Researcher: The target is a bacterial SAM-dependent methyltransferase: MERRGHLLIQTLHPHVACGDAPYVDGWREGSWAGFDTAFSDPAPWYFRTLESWVKLLGDSGFRLDALLEPLHPVTGKPASLLLAAQLT

The starting minibinder is: VNFFFTYKSPDFYLIFFPFFNLNNLDNLKYMLKTLKLLIKLVKRIRRKTGSSKALDFVIRILKRQAKSVKRRIRRAERRERRRRRRRRRRRRRR

The predicted pose of the binder on its target:
């Protein structure tokens, strides 16, 4: 029996990452809107809805153990998404 | 190109997308909150699986990042105090 793998993801919350664009999966042009980065020029990036994140984990054989959406103190809205999953 | 931090071991994967506005105090506090939640989650995994070199290493890295963010918060708070003192002095002169 293989060891159970754990996956922990922290990413920009889809609510913030989406901005005013349609809420659908897809490649998006490079931008730092809604977050900072320390290291490079912006490049194209793939946007996932929250539903798509959860489906991806399930389709990959993971059970989702925790989904956290810490609220930003100024906006009162989630800006970070935390996902903890375990390989089944 | 978006940089993200990844950590991979036989029993554990961490994908971390750092984001913050370096000069914004509220974003720094939010980043610290997020790092504390990550540490809590890794500690929960460690309780379930038992200690390992990989999990202890990840906790150590996350704590180091949290400490760095705390130092930035302290610097930003000192700058804000200085600005408030300068504004009070200008108002008194008027």

Modeller: Every structure and effect on binding here is a computed estimate, presumably reasonable but not measured.

Researcher: The first trial is Y30Q, in the binder's first helix. What does the tyrosine touch, and how does glutamine fare?

Modeller: Y30 lies against target residues P70 through P73, A79 and S80, hydrogen bonding to the backbone of P70, A79 and S80. The mutation is predicted to be deleterious. Q30 still touches the target's H72, P73 and A79 but makes none of those bonds, so it probably fills this loop region less well than a ring. The starting sequence remains the working design.

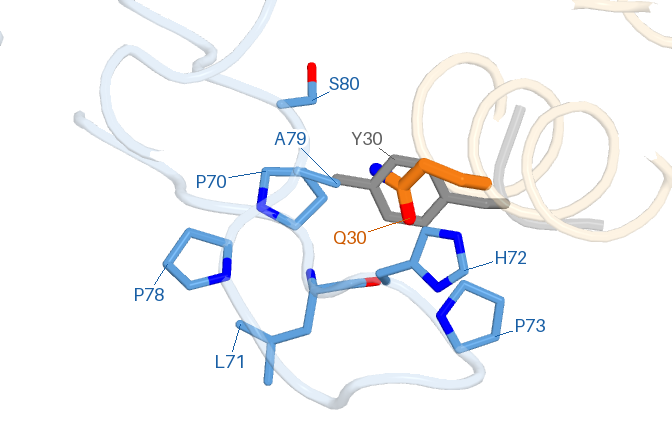
Y30Q beside target P70 to P73 and P78 to S80, with the old side chain gray, the new one orange and target residues blue. Here and below, any dashes link polar atoms that lie close in one sampled model; only those that persist from model to model count as bonds in the text.

Researcher: What about Y13V, in the binder's second strand?

Modeller: Y13 pairs its backbone with target H6 and L8 and rests against L7. Valine is predicted to be beneficial and enters the working design. It keeps those interactions, while binder I15 loses touch with target L7, so the contacts don't explain the gain. Valine's preference for strands may help.

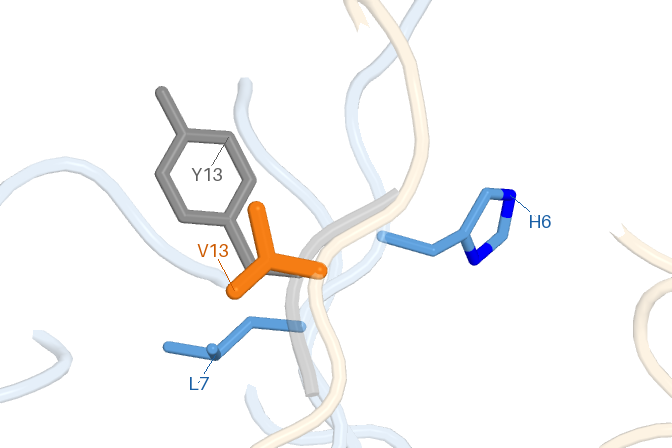
Y13V with target H6 and L7.

Researcher: How do V13T, F17L, K33W and I45H do together?

Modeller: V13 has the strand contacts just described. F17 hydrogen bonds to target Q10 and touches T11, K33 bonds to the backbone of target L71, and I45 meets target H6. The set is computed to be strongly unfavorable and is dropped. Strand pairing survives, but L17 loses a hydrogen bond to target Q10, and W33 trades its bond for contact with target P70. H45 adds a bond to target H6. No single mutation can take the blame.

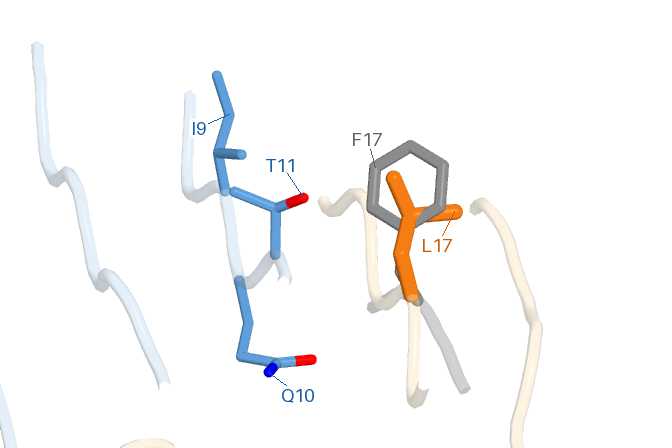
F17L with target I9, Q10 and T11.

Researcher: And K33Q alone, replacing the lysine that bonds to target L71?

Modeller: It is predicted to be neutral, so K33 stays. Glutamine makes the same hydrogen bond to the target backbone, which suggests that this contact needs no positive charge.

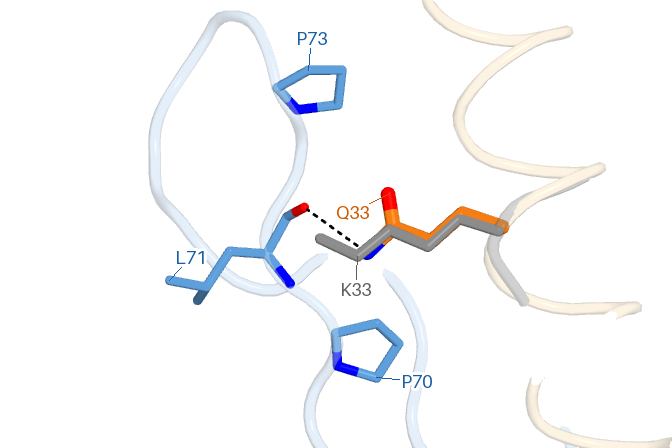
K33Q with target P70, L71 and P73.

Researcher: What happens with F12Q in the binder strand?

Modeller: F12 rests against target H6 and L8. The calculation disfavors the mutation, and F12 is kept. Q12 makes backbone bonds to those target residues instead, while binder D11 and V13 lose theirs to H6. The pairing appears to slip, so the phenyl ring may help hold the strand in register.

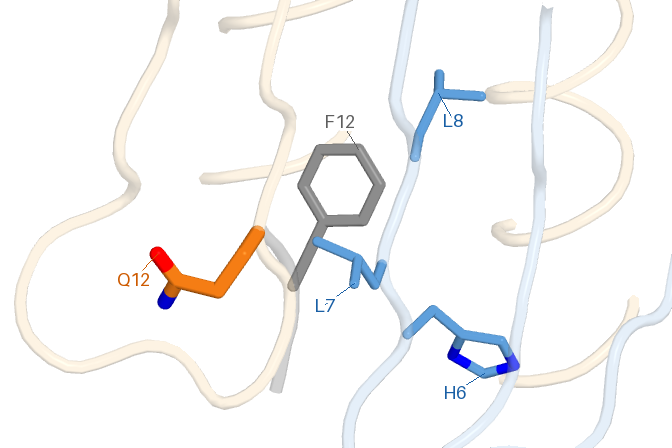
F12Q with target H6, L7 and L8.

Researcher: Farther along that strand, what does F17D do?

Modeller: F17 bonds through its backbone to target Q10 and leans on T11. Aspartate is predicted to be harmful here and is not adopted. The hydrogen bonds persist, but the T11 contact goes, and binder F19 and F20 lose contact with target Q10 and L12, respectively. That lost packing may outweigh a new contact between binder I15 and target I9.

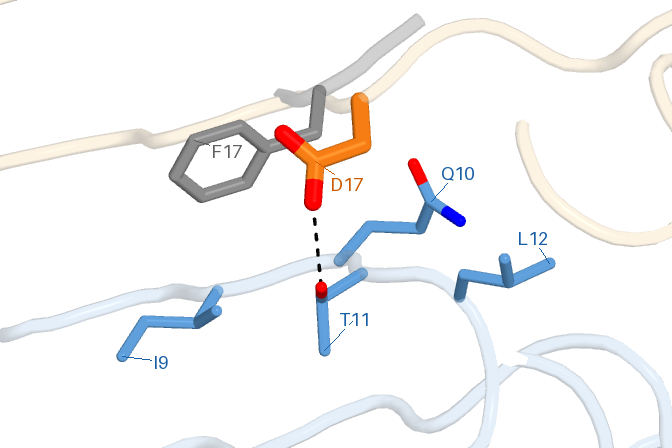
F17D with target I9 through L12.

Researcher: The next trial combines D26Y, Y30T, K33M and I45W along the first helix. What is predicted?

Modeller: D26 touches target V74, Y30 sits among the target loops around P70 and A79, K33 bonds to target L71, and I45 meets target H6. The combination is predicted to be highly deleterious and is discarded. Y26 and W45 reach more of the target, with W45 bonding to its D65, but T30 only grazes the loops and M33 cannot replace the lysine's hydrogen bond. Emptying the site at position 30 plausibly contributes, given Y30Q, though this trial doesn't isolate it.

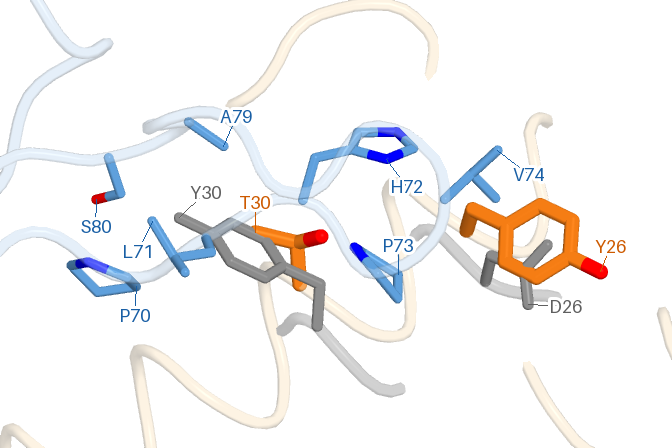
Y30T and D26Y with target P70 through V74, A79 and S80.

Researcher: What does K33W do by itself, given the lysine's bond to target L71?

Modeller: It is computed to be unfavorable, and lysine stays. Tryptophan loses the bond and merely brushes target P70. Since glutamine is tolerated, a flexible polar side chain seems to suit this spot better than a bulky ring.

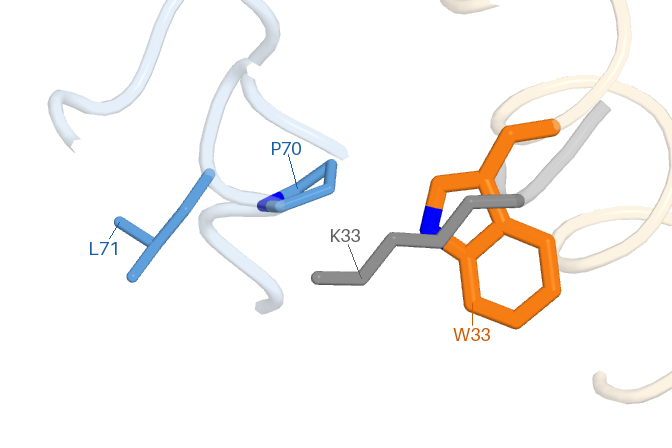
K33W with target P70 and L71.

Researcher: How about N27D, early in the same helix?

Modeller: N27 hydrogen bonds to target H72. The mutation is predicted to be harmless but brings no clear gain, so it is not carried forward. D27 keeps the bond, with some reshuffling of contacts around binder F19 and F20. Either side chain can presumably accept a hydrogen bond from the histidine.

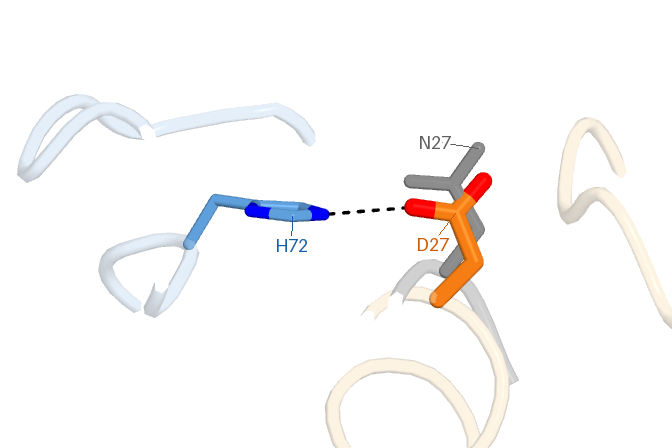
N27D with target H72.

Researcher: What comes of I15H, L38A, I45K and K48R together?

Modeller: I15 pairs with the backbone of target L8 and Q10, and L38 packs against both. I45 touches target H6, while K48 just reaches target D65. This set is heavily disfavored by the calculation and is left behind. The binder can no longer be placed reliably, so its new contacts are unknown. Removing several hydrophobic side chains may undermine how the strand and helix sit on the target.

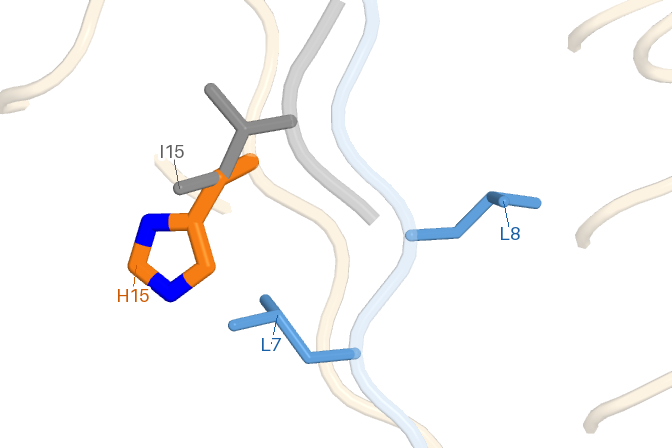
I15H with target L7 and L8, the variant overlaid on the working design's pose.

Researcher: And K48H alone, at the lysine that skims target D65?

Modeller: The prediction is neutral, and K48 remains. Histidine makes no lasting contact with the target, which suggests that this position contributes little to the interface.

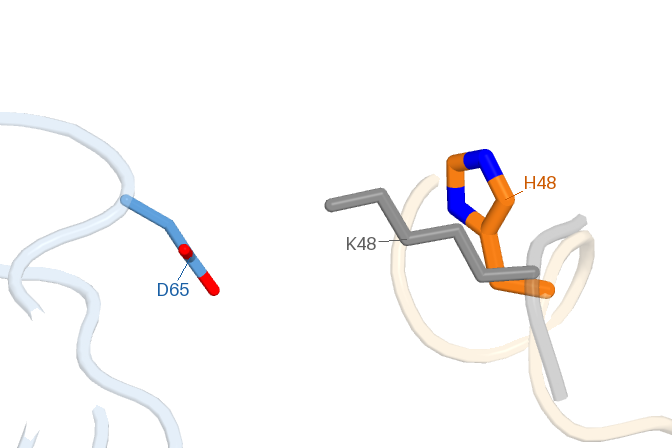
K48H with target D65.

Researcher: Next come V1N, F17D, P18F and Y30H. How do they fare?

Modeller: V1 and P18 have no persistent target contacts. F17 bonds to target Q10 and touches T11, and Y30 bonds to the backbone of target P70, A79 and S80. The combination is computed to be favorable, and all four mutations join the working design.

H30 packs against target P70, H72 and A79 and hydrogen bonds to S80 and the L71 backbone, while binder K33 gives up its bond to L71. D17 keeps the backbone bonds, F18 grazes target Q10 and S80, and N1 stays out of contact. Binder F19 and F20 gain contacts with target L12 and V16, respectively. A polar ring at position 30 and better loop packing could explain the gain, but no mutation is isolated. F17D alone is disfavored, so its neighbors may change its effect or simply outweigh it.

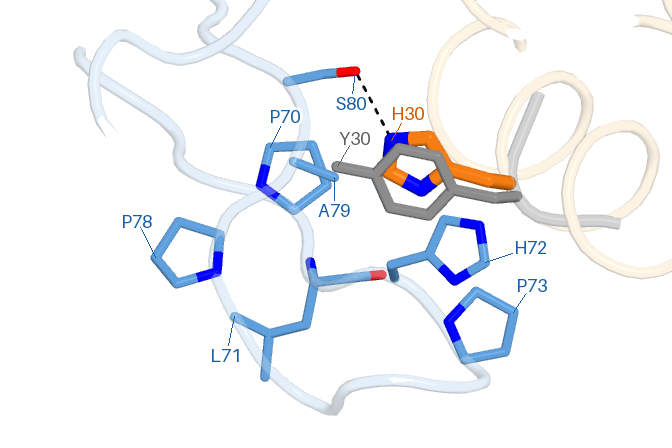
Y30H with target P70 to P73 and P78 to S80.

Researcher: From there, what about I15V, F19R, N27D and V42A?

Modeller: I15 pairs with target L8 and Q10, F19 rests on target L12, N27 bonds to target H72, and V42 lightly touches target L8. Together the mutations are predicted to be neutral, and none is kept. The hydrogen bonds hold, V15 meets target I9, and R19 lies against target W32, while binder F20 loses target V16. Gains and losses may cancel.

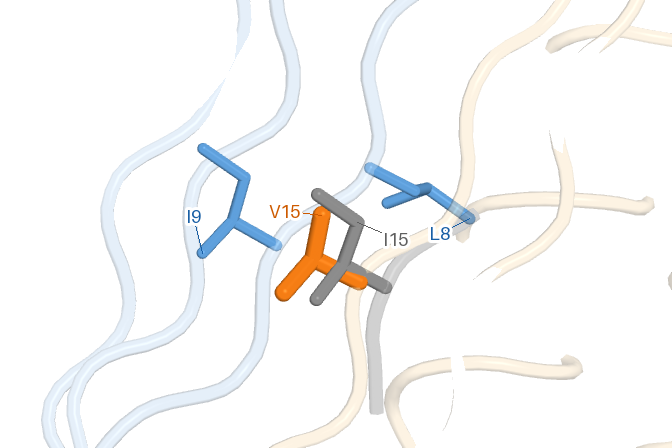
I15V with target L8 and I9.

Researcher: Suppose I15V and F19R come with D26P and R88G instead?

Modeller: I15 and F19 start as before, D26 touches target V74, and R88, in the second helix, has no stable target contact. This set is predicted to be harmless, leaving the working design unchanged. R19 again finds target W32, and P26 still touches V74, so that contact apparently needs no acidic group.

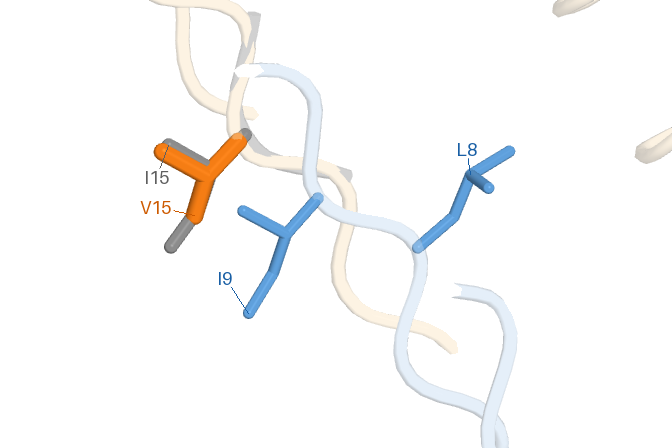
I15V beside target L8 and I9.

Researcher: And I15V, F19R and D26P with E80D?

Modeller: Binder E80 is another second-helix residue without a regular target partner, and the others start as before. Again the calculation is neutral and nothing is adopted. V15 and P26 preserve their positions' contacts, but R19 now only brushes target L12. Its contact with target W32 therefore looks dispensable.

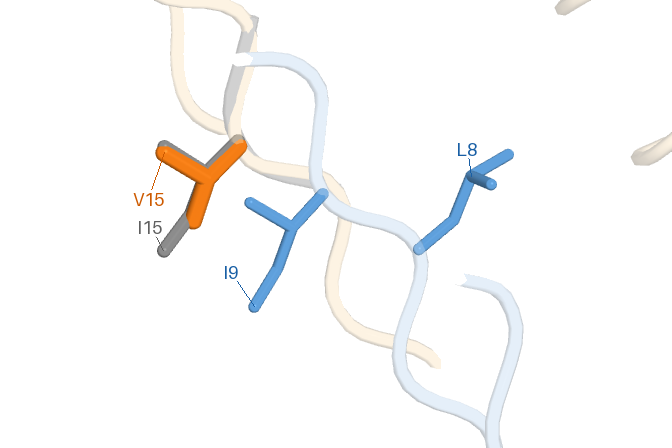
I15V shown against target L8 and I9.

Researcher: What do D11E, L14V, L37I and L38V do?

Modeller: D11 forms a salt bridge with target R3 and a backbone bond with H6. L14 touches target L8, L37 covers target L68, P70 and L82, and L38 meets target L8, Q10 and L82. The set is computed to be neither favorable nor unfavorable, and is not retained. E11 and V14 keep the old contacts, while I37 and V38 touch less but both still reach target L82. Preserving charge and hydrophobic character probably makes these swaps tolerable.

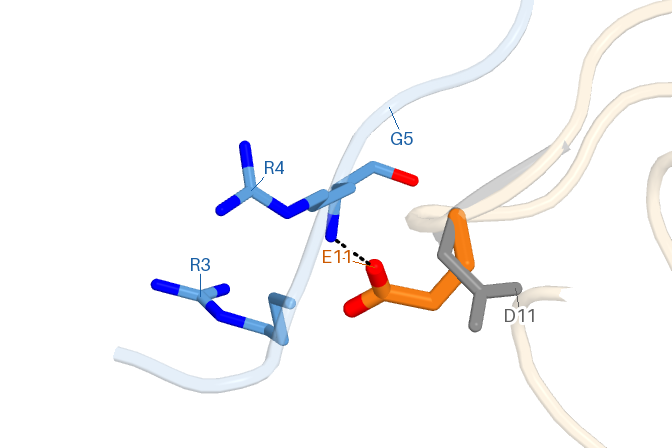
D11E with target R3, R4 and G5.

Researcher: How does the binder respond to L14K, F19E, F20Q and T34Q?

Modeller: L14 sits on target L8, F19 on target L12, F20 on target L12, V16 and A79, and T34 on target Q10. These mutations are predicted to be very harmful and are rejected. No dependable bound arrangement emerges. Putting charged and polar groups against a largely nonpolar surface is a likely cause, though their shares can't be separated.

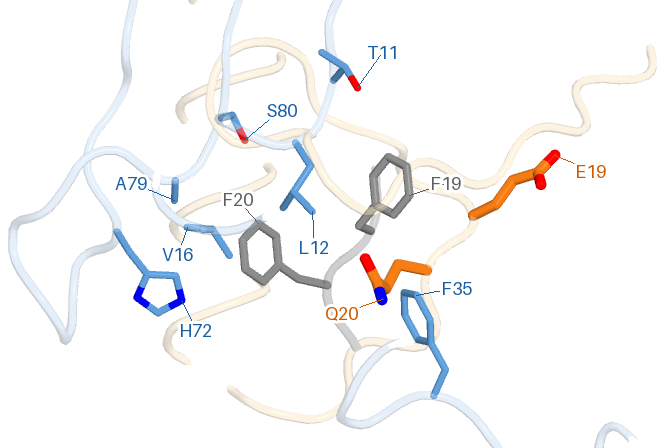
F20Q and F19E overlaid on the working design's pose, near target T11, L12, V16, F35, H72, A79 and S80.

Researcher: What about L14E alone, at the leucine resting on target L8?

Modeller: The calculation strongly disfavors it, so L14 stays. Glutamate still touches L8, but binder F20, K33 and L37 lose target V16, P70 and L68, respectively, despite some new contacts along the strand. Burying a charge against leucine is probably costly, which fits the results for the sets containing valine and lysine here.

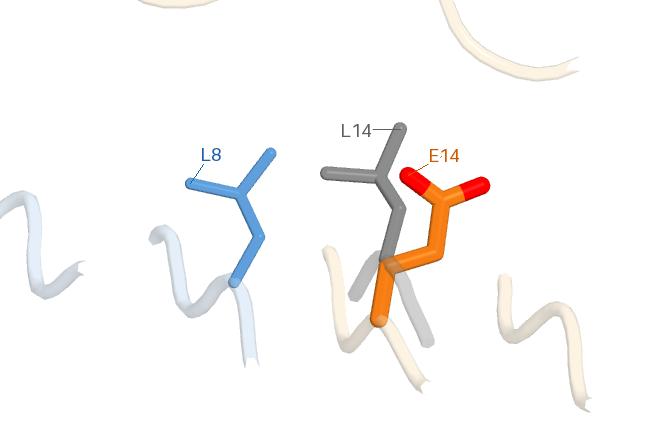
L14E with target L8.

Researcher: And L38M, where the leucine contacts target L8, Q10 and L82?

Modeller: Methionine is predicted to be neutral and is not taken up. It keeps target Q10 and L82 but loses L8. As in the set containing valine, a hydrophobic side chain that reaches L82 seems sufficient.

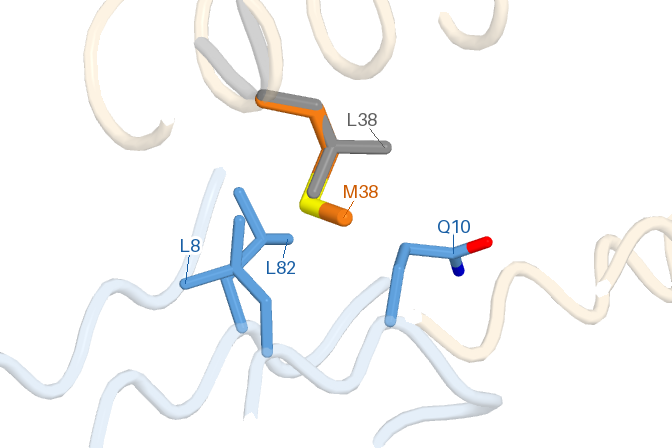
L38M with target L8, Q10 and L82.

Researcher: Which design comes out best overall?

Modeller: The one carrying V1N, Y13V, F17D, P18F and Y30H. It is predicted to be far better than the start, with a confidently modelled interface: NNFFFTYKSPDFVLIFDFFFNLNNLDNLKHMLKTLKLLIKLVKRIRRKTGSSKALDFVIRILKRQAKSVKRRIRRAERRERRRRRRRRRRRRRR

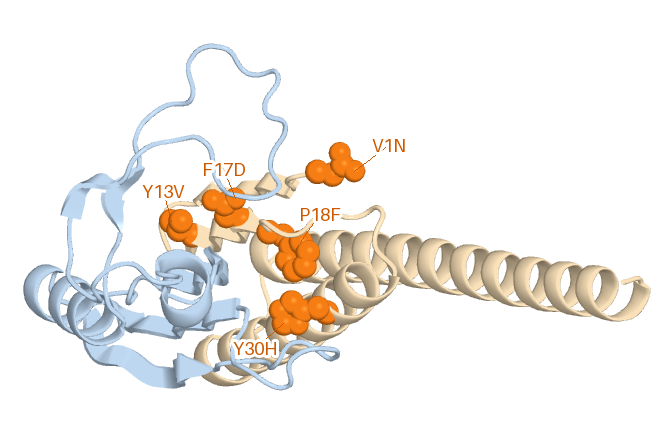
The final complex, with the target pale blue, the binder pale orange and side chains that differ from the start as orange spheres.

Researcher: What does this target want from a binder?

Modeller: The predictions favor a strand that pairs with target H6, L8 and Q10 through the backbone of binder positions 11, 13, 15 and 17. Valine is preferred to tyrosine at 13, and either acidic residue at 11 can meet target R3. They also favor hydrophobic cover for target L8, L68 and L82, supplied by binder F12, L14, L37, L38 and L41, with room for conservative swaps at 14, 37 and 38. Binder F20 extends that cover to target L12 and V16.

Against the target loops around P70 and A79, the calculations prefer a ring that can hydrogen bond at binder position 30, such as tyrosine or histidine. Nearby, asparagine or aspartate suits position 27, and lysine or glutamine suits 33. Positions 19, 26 and 48 appear more permissive. The predictions argue against a charge at 14, glutamine at 12 or 30, tryptophan at 33, aspartate at 17 as a lone change, and stripping several hydrophobic contacts at once.